# Antibody mutations against a bacterial transposase

Target, a bacterial transposase: MPLSFDNLRKGKKYSMRNYDEVFDFQVMEIPEEGVFKVKDLNTLEVYLLNDLLQYGKGKDFDLNEL

Starting antibody Fv, numbered sequentially along its heavy (H:) and light (L:) chains: VH: EVQLVESGGGLVQPGGSLRLSCAASGFTDDKYYIHWVRQAPGKGLEWVASIVTFTGVTYYADSVKGRFTISADTSKNTAYLQMNSLRAEDTAVYYCARQPFYPYYGPGGGMDYWGQGTLVTVSS VL: DIQMTQSPSSLSASVGDRVTITCRASQSYGIYVAWYQQKPGKAPKLLIYSNDKLQSGVPSRFSGSRSGTDFTLTISSLQPEDFATYYCQQRHYRTITFGQGTKVEIK

Computed backbone of the complex, before any changes:
């Protein structure tokens, strides 16, 4: 079962799959409850995790701790 | 009333630098995106960069990545666009625009407030 | 990388006409589109967000819809103040893309 966003913790690393794309990231900050500033482990770019889901979760959605 | 005012445009030689400012006033909340959107003379709209104000997270168009830096000073309600290594194709009117923060206001929000624009001319 | 193709590039219409402008995205999932009106020398003005939600202060003759990858702005009865250029805008992850624009002119 995918983790919910409530389970994410600062400093921990996770993998998210959606629409055949995989994002491996580390949570760097939680500026507000439910808002996650992350660093991508592959590209080293920083983004809001929340911005990756603005168009919804696909049938293949998954979220696990690494 | 929300108001955005751009400043800092002007004439600059290729390879030069300019810093644009976007001063915001009238906000009832402090959580939003600020976008820079440019329009070359006679052309359409082109997104340049974004900042999520209270988080400091930034996004850039490929055409400006590495040359432009967006930032914000929340104590002054002002966003900035530092433009380095300017090229002729950067000539445009630059608008700043606000978008409500997606996680609070739902997906698919639009840019609901725009400044008047500031002209940047890059001429050799 | 999502491509947005806006059509038509221009159109001529009379006051009272029904006008339809379309943006087609290269992908069908997870896309929200906003629509803007721009008059010469002015900043764009938001009309529609989230595909079909009318921005505050925008007349109800404006509406938006989606069918698959086709996103449509409709003006049900064109008014003199509606002669302008219209842009669609979408976001894919961290990238924002505008359509090329549609100029609506007086016939």
């Amino acid at each position: 079962m995918p983790l919910s966003f409530d389970n994410l913790r600062k400093g921990k690393k996770y993998s998210m799959r959606n629409y055949d794309e995989v994002f491996d990231f580390q949570v760097m900050e939680i500026p507000e409850e439910g808002v996650f500033k992350v660093k991508d482990l592959n590209t080293l770019e920083v983004y809001l995790l929340n911005d990756l889901l603005q168009y919804g979760k696909g049938k293949d959605f998954d979220l696990n701790e690494l | 009333e929300v108001q955005l005012v751009e400043s800092g445009g002007g004439l600059v030689q290729p390879g030069g630098s300019l810093r644009l400012s976007c001063a915001a006033s009238g906000f009832t909340d402090d959580k939003y995106y600020i976008h820079w959107v440019r329009q070359a003379p006679g052309k359409g709209l082109e997104w340049v960069a974004s900042i999520v104000t209270f988080t400091g997270v930034t996004y850039y168009a490929d055409s400006v990545k590495g040359r432009f830096t967006i930032s914000a000073d929340t104590s002054k309600n002002t966003a900035y666009l530092q433009m380095n290594s300017l090229r002729a194709e950067d000539t445009a009117v630059y608008y700043c625009a606000r978008q409500p923060f997606y996680p609070y206001y739902g997906p698919g929000g639009g840019m609901d407030y725009w400044g008047q624009g500031t002209l940047v001319t890059v001429s050799s | 990388d999502i491509q947005m193709t806006q059509s038509p590039s221009s159109l001529s219409a009379s006051v009272g006409d029904r006008v339809t402008i379309t943006c087609r995205a290269s992908q069908s999932y997870g896309i929200y589109v906003a629509w803007y009106q721009q008059k010469p020398g002015k900043a764009p003005k938001l009309l529609i967000y989230s595909n079909d939600k009318l921005q505050s202060g925008v007349p109800s003759r404006f509406s938006g819809s989606r069918s698959g990858t086709d996103f449509t702005l409709t003006i049900s009865s064109l008014q003199p103040e509606d002669f302008a250029t219209y842009y669609c805008q979408q976001r894919h992850y961290r990238t924002i893309t505008f359509g090329q624009g549609t100029k609506v002119e007086i016939k």

All structures and effects here come from computing and comparing predicted interfaces, not from measurement.

## 1. H:K31H and H:Y102I

Is the H:K31H, H:Y102I mutant a stronger binder? No, it is predicted to be far weaker, so the starting design remains the current lead.

H:Lys31 forms a salt bridge with target Glu32, while H:Tyr102 rests against target Asn50 and Gln54 and hydrogen-bonds to the Leu53 backbone. The mutant cannot be placed reliably, but a mostly neutral histidine and a nonpolar isoleucine probably sacrifice those polar links.

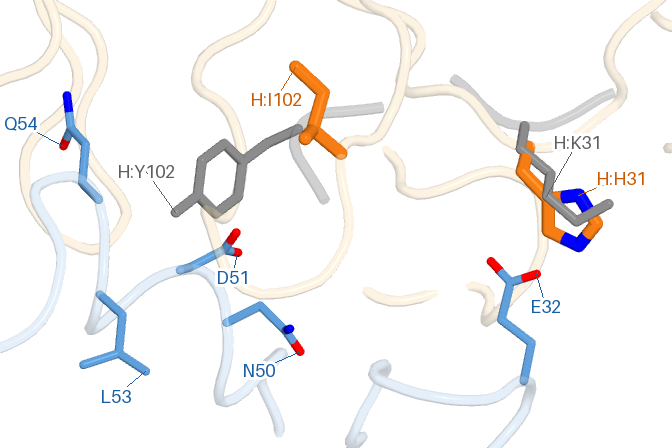
H:K31H and H:Y102I, with old side chains gray, new ones orange, and target Glu32, Asn50, Asp51, Leu53 and Gln54 blue. Only one of the repeated predictions is pictured each time, with dashes for its possible hydrogen bonds; only those that persist from model to model count as bonds in the text.

## 2. H:Y59K and H:Y102G

Does the H:Y59K, H:Y102G mutant bind more strongly than the current lead? No, its predicted binding is much weaker.

H:Tyr59 lies against target Tyr47 and Asp51, hydrogen-bonding to Asp51 and the Leu48 backbone. No dependable pose emerges for the mutant. Lysine could complement the aspartate's charge, but removing both aromatic rings likely costs too much packing.

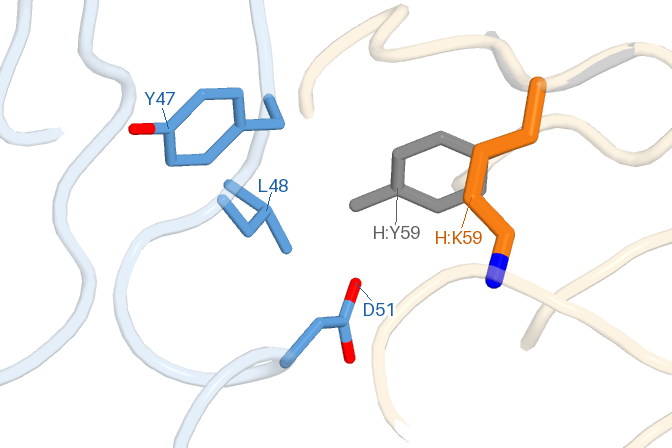
H:Y59K overlaid on the earlier pose, beside target Tyr47, Leu48 and Asp51.

## 3. H:Y59D and L:I31L

Which way do H:Y59D and L:I31L shift affinity? Downward, with a large predicted drop.

L:Ile31 only grazes target Tyr55, so suspicion falls on the loss of H:Tyr59. Aspartate lacks its ring and reach, and might repel target Asp51, though the mutant's placement is too uncertain to confirm this.

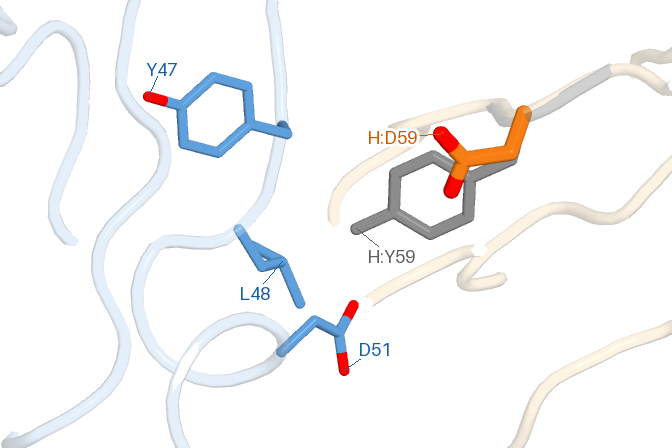
H:Y59D overlaid on the earlier pose, beside target Tyr47, Leu48 and Asp51.

## 4. L:Y29Q and L:G30E

Is the L:Y29Q, L:G30E mutant worth pursuing? Not for binding, which is predicted to stay about the same, so the lead is kept.

L:Gln29 sits against target Tyr19 as the tyrosine did, suggesting that this contact needs no ring. L:Glu30 merely brushes target Tyr19 and Tyr55, adding little to glycine's faint contact with Tyr55.

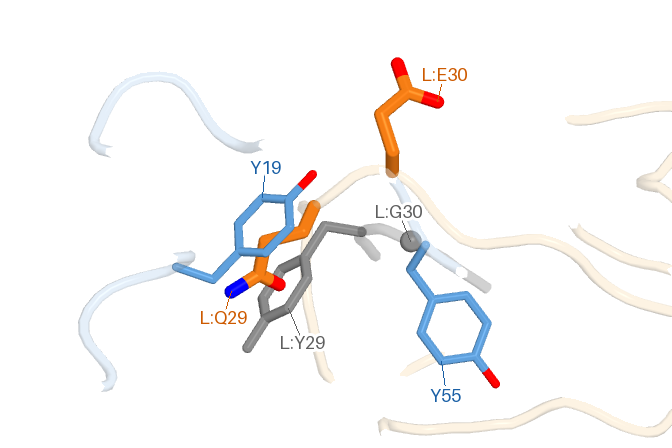
L:Y29Q and L:G30E near target Tyr19 and Tyr55.

## 5. H:V57D and H:Y104H

Are H:V57D and H:Y104H tolerated without loss of affinity? No, predicted affinity falls steeply.

H:Val57 nestles against target Lys37, Tyr47 and Leu48, and H:Tyr104 hydrogen-bonds to target Glu32. The mutant has no trustworthy pose. Aspartate may be costly in that partly hydrophobic patch despite the nearby lysine, and the shorter histidine may not reach Glu32.

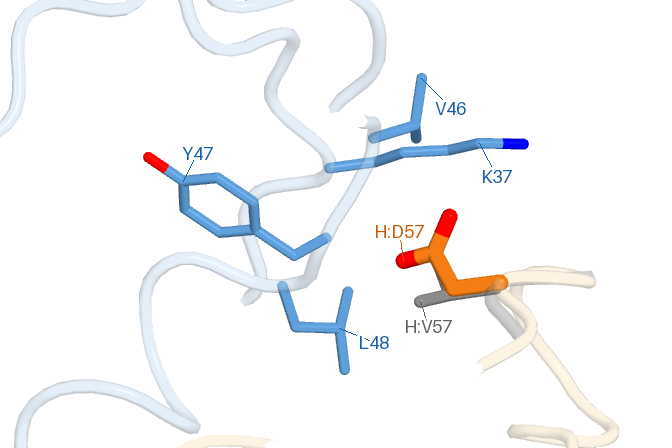
H:V57D overlaid on the earlier pose, beside target Lys37, Val46, Tyr47 and Leu48.

## 6. H:T58S and L:G30S

Is the H:T58S, L:G30S mutant a stronger binder? No, it is expected to bind about as well, and neither mutation is kept.

H:Thr58 skims target Val46 and L:Gly30 skims target Tyr55. Neither serine holds a lasting contact, although L:Ile31 now settles against Tyr55. Such marginal exchanges appear to matter little.

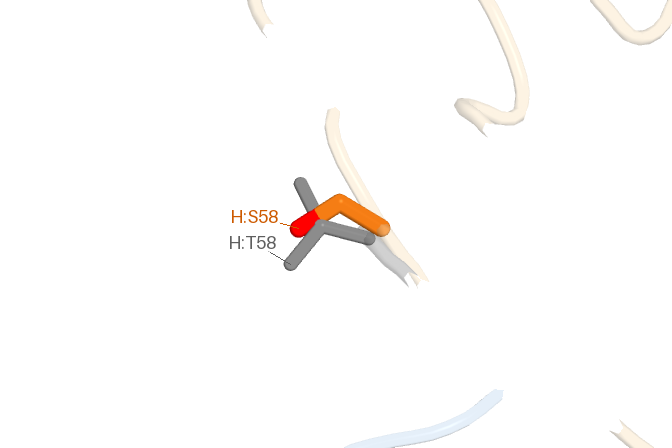
H:T58S, with no target residue near enough to draw.

## 7. H:Y59L and L:G30W

Does the H:Y59L, L:G30W mutant bind more strongly than the current lead? No, it is modelled as far weaker.

Leucine cannot reproduce the hydrogen bonds from H:Tyr59 to target Leu48 and Asp51, and tryptophan adds considerable bulk near target Tyr55. Either could be responsible, and the complex is too poorly defined to tell.

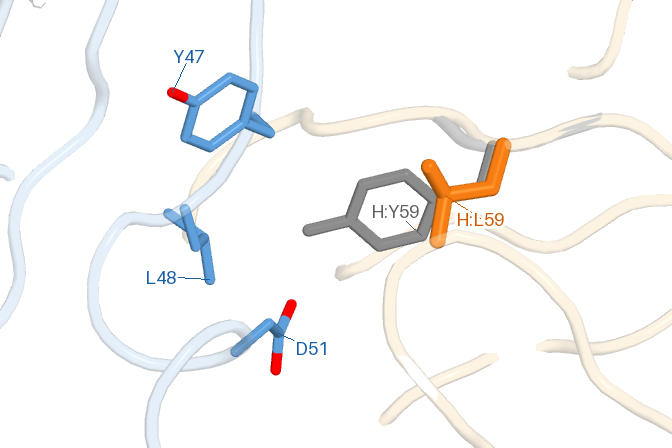
H:Y59L overlaid on the earlier pose, beside target Tyr47, Leu48 and Asp51.

## 8. H:P107L and L:G30P

In which direction do H:P107L and L:G30P move affinity? Upward, according to the prediction, and this mutant becomes the current lead.

H:Pro107 only grazes target Gln54, whereas H:Leu107 presses against target Tyr55. L:Pro30 turns glycine's slight contact into packing with target Tyr19 and Tyr55. Meanwhile H:Phe101 gains target Asn50, and L:Tyr29 leaves Tyr19. Better nonpolar coverage of Tyr55 plausibly explains the pair's gain.

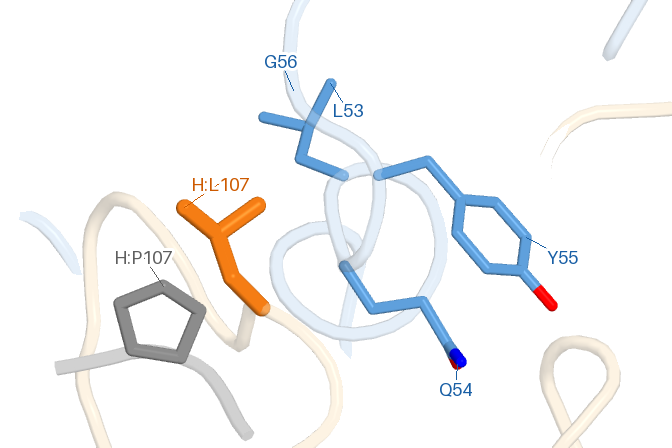
H:P107L near target Leu53, Gln54, Tyr55 and Gly56.

## 9. H:T53V and L:Y32I

Is the H:T53V, L:Y32I mutant worth pursuing? Yes, it is predicted to bind better, and both mutations join the lead.

Neither threonine nor valine at H:53 consistently touches the target. L:Ile32 keeps the tyrosine's contact with target Tyr55, and L:Tyr29 returns to target Tyr19. These modest changes do not clearly explain the improvement.

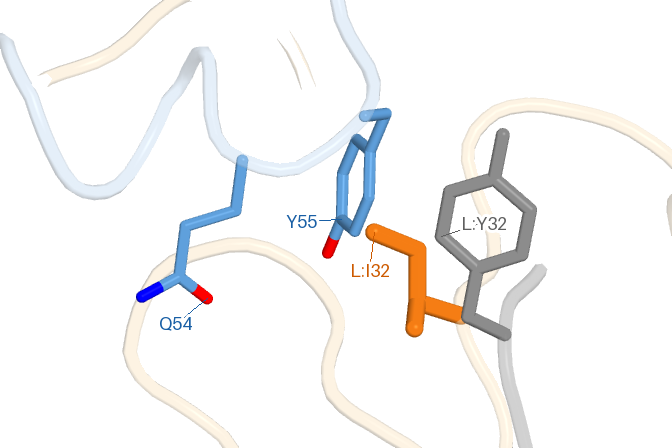
L:Y32I near target Gln54 and Tyr55.

## 10. H:V57L and L:Y93G

Can the lead take H:V57L and L:Y93G without losing affinity? No, computed affinity declines.

H:Leu57 keeps valine's partners and adds target Val46, though H:Thr55 loses target Leu48. L:Tyr93 hydrogen-bonds to target Glu21 and lies against Glu21, Phe23 and Leu52, whereas glycine only brushes the surface. L:His92 takes over the bond to Glu21, but probably cannot replace the ring's packing.

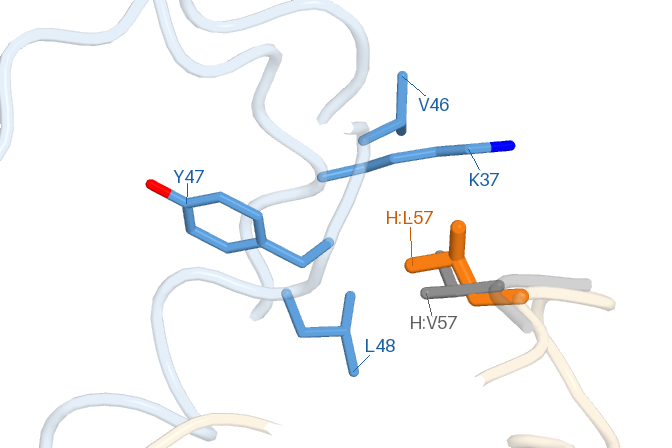
H:V57L near target Lys37, Val46, Tyr47 and Leu48.

## 11. H:F101L and L:P30I

Is the H:F101L, L:P30I mutant a stronger binder? No, it is predicted to be much weaker.

H:Phe101 spans target Val35, Leu48 and Asn50, while leucine scarcely reaches Leu48. L:Ile30 loses proline's contact with target Tyr19, and the antibody shifts on the target. Both replacements are hydrophobic, so shape seems to matter at one or both sites.

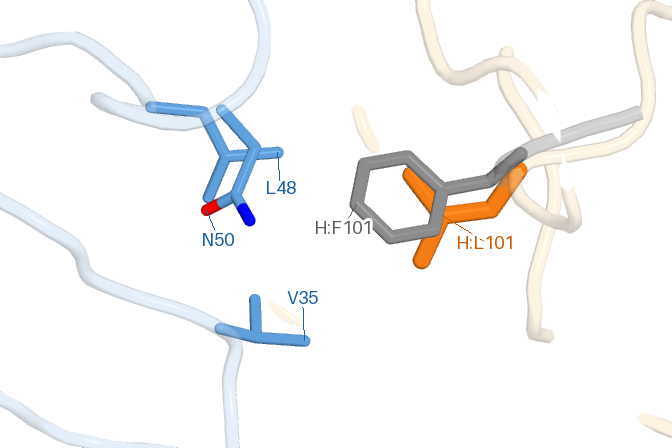
H:F101L near target Val35, Leu48 and Asn50.

## 12. H:T55L and L:R91N

Does the H:T55L, L:R91N mutant bind more tightly than the current lead? No, its modelled binding is far weaker.

H:Leu55 retains threonine's packing with target Pro31 and Leu48. L:Asn91 keeps a backbone hydrogen bond with target Tyr55 but loses arginine's salt bridge to Asp51, a likely cause of the decline. H:Lys31 and H:Phe54 also stop packing against target Glu32. New contacts from H:Pro103 to target Gly34, and from H:Tyr104 to target Asp6 and Glu33, apparently cannot compensate.

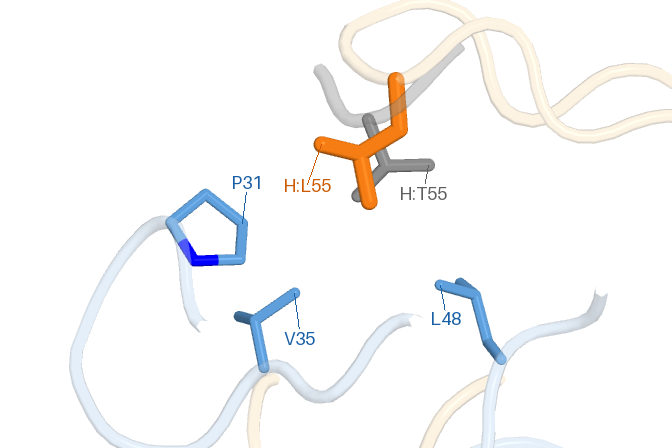
H:T55L near target Pro31, Val35 and Leu48.

## 13. H:Y104F and L:R94Y

Which way do H:Y104F and L:R94Y shift affinity? Neither way, as predicted binding is about unchanged, and the lead stays.

H:Tyr104 here just grazes target Gly34, while phenylalanine lies against Phe5, Gly34 and Phe36. L:Tyr94 trades arginine's salt bridge with target Glu45 for a hydrogen bond, keeps Tyr47 and adds Leu52. Extra packing may offset the lost charge pairing.

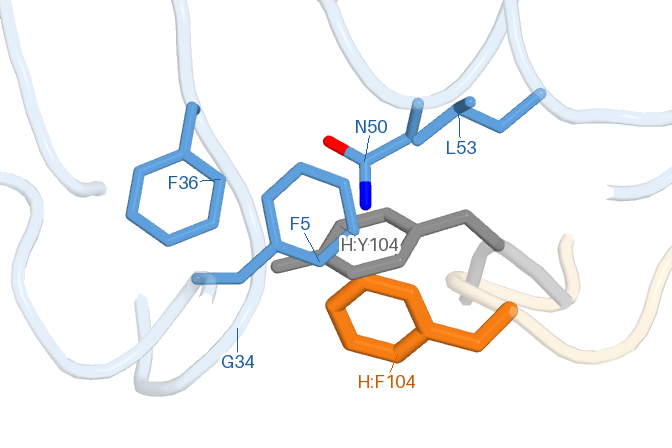
H:Y104F near target Phe5, Gly34, Phe36, Asn50 and Leu53.

## 14. H:K31R and H:V57M

Is the H:K31R, H:V57M mutant worth pursuing? No, it is expected to bind far worse.

H:Arg31 preserves the salt bridge to target Glu32 but loses lysine's packing there. H:Met57 adds target Val46 to valine's contacts, and L:Tyr29 slips off target Tyr19. Longer side chains may fit less well, but the contacts do not explain so large a drop.

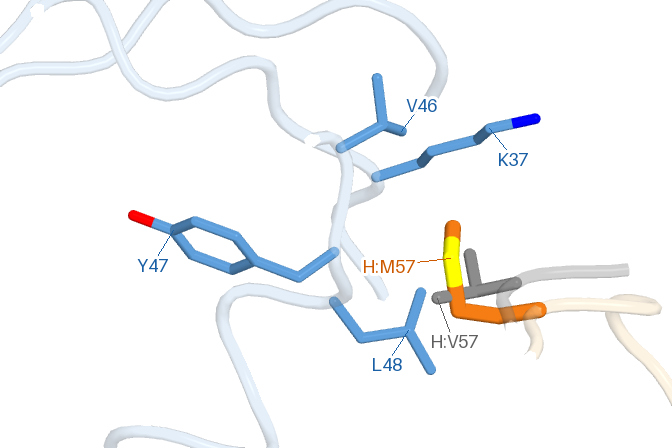
H:V57M near target Lys37, Val46, Tyr47 and Leu48.

## 15. H:Y33F and L:I31V

Are H:Y33F and L:I31V tolerated without loss of affinity? No, a large loss is predicted.

H:Tyr33 hydrogen-bonds to target Asp51 and Gln54 and rests against Asp51. Phenylalanine loses those bonds and hardly meets Asp51, while H:Phe101 loses target Val35. L:Val31 skims target Tyr55 just as isoleucine does, making the missing hydroxyl the likelier cause.

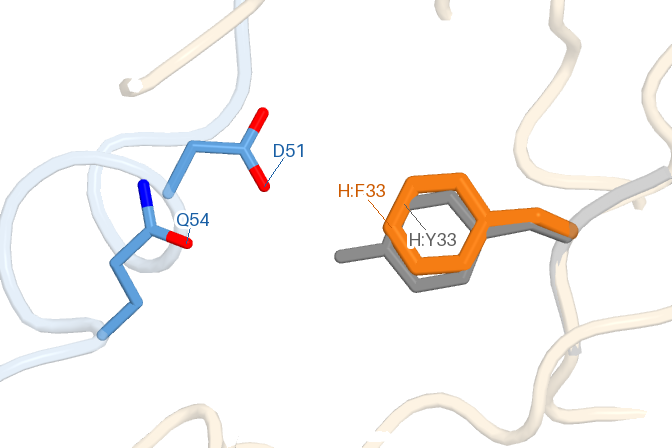
H:Y33F near target Asp51 and Gln54.

## 16. H:L107G and H:G108R

Is the H:L107G, H:G108R mutant a stronger binder? Yes, it is predicted to be stronger and becomes the current lead.

Beforehand, H:Leu107 and H:Gly108 only brush target Gln54. H:Arg108 lies along Gln54 and hydrogen-bonds to its backbone, while H:Gly107 lightly touches target Asp51 and Gln54. H:Pro103 gains target Gly34 and H:Tyr104 engages target Asp6, though H:Thr55 loses target Pro31. Glycine may give the loop freedom to position the long arginine.

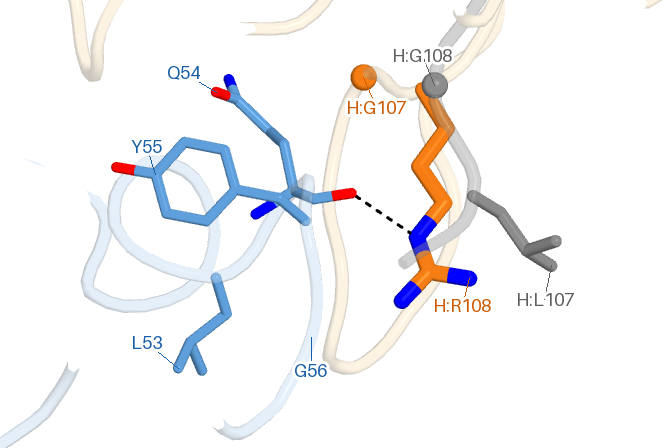
H:G108R and H:L107G near target Leu53, Gln54, Tyr55 and Gly56.

## 17. H:G107H and L:Y29W

Does the H:G107H, L:Y29W mutant bind more strongly than the current lead? No, it is predicted to be weaker.

H:His107 grazes target Gln54 but loses glycine's faint contact with Asp51. Neither aromatic residue at L:29 steadily engages the target here. The contacts explain little, though histidine might disturb the loop beside H:Arg108.

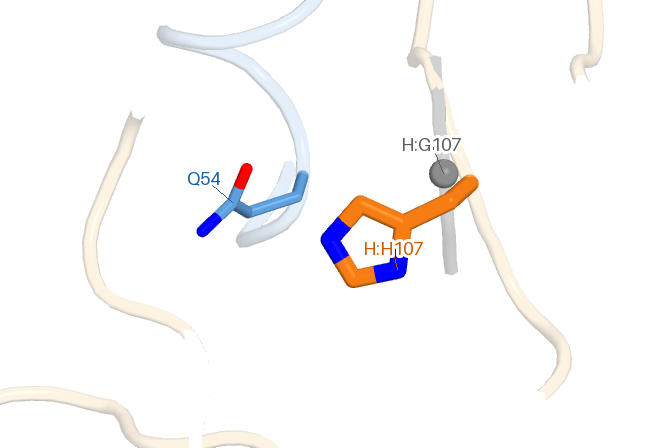
H:G107H near target Gln54.

## What the target wants from a binder

The best design overall carries H:T53V, H:P107G (by way of leucine), H:G108R, L:G30P and L:Y32I. Its interface is confidently modelled, and it is predicted to bind far better than the starting design.

Its sequence: VH: EVQLVESGGGLVQPGGSLRLSCAASGFTDDKYYIHWVRQAPGKGLEWVASIVVFTGVTYYADSVKGRFTISADTSKNTAYLQMNSLRAEDTAVYYCARQPFYPYYGGRGGMDYWGQGTLVTVSS VL: DIQMTQSPSSLSASVGDRVTITCRASQSYPIIVAWYQQKPGKAPKLLIYSNDKLQSGVPSRFSGSRSGTDFTLTISSLQPEDFATYYCQQRHYRTITFGQGTKVEIK

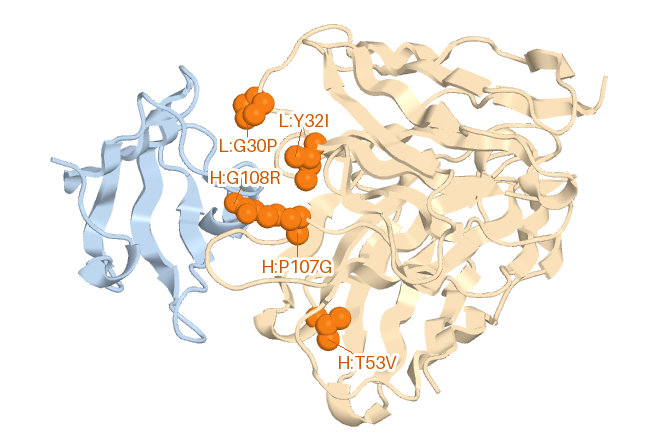
The whole final complex, with the target pale blue, the binder pale orange and side chains that differ from the start as orange spheres.

The predictions favor surrounding target Asp51 with the tyrosine hydroxyls of H:Tyr33 and H:Tyr59 and the positive charge of L:Arg91. They also favor compact H:Val57 and aromatic H:Phe101 around target Leu48, H:Lys31 against target Glu32, and the ring of L:Tyr93 across target Glu21, Phe23 and Leu52.

Predicted gains cluster around target Gln54 and Tyr55, with nonpolar L:Pro30 and L:Ile32 against the tyrosine, and the long hydrogen-bond donor H:Arg108, beside flexible H:Gly107, against the glutamine. L:94 and H:104 appear more accommodating.

Because the mutations come in pairs, each position's role is an inference. With that caution, the predictions advise against stripping polar partners from target Asp51, removing the central aromatic rings, or putting an acidic or longer side chain at H:57.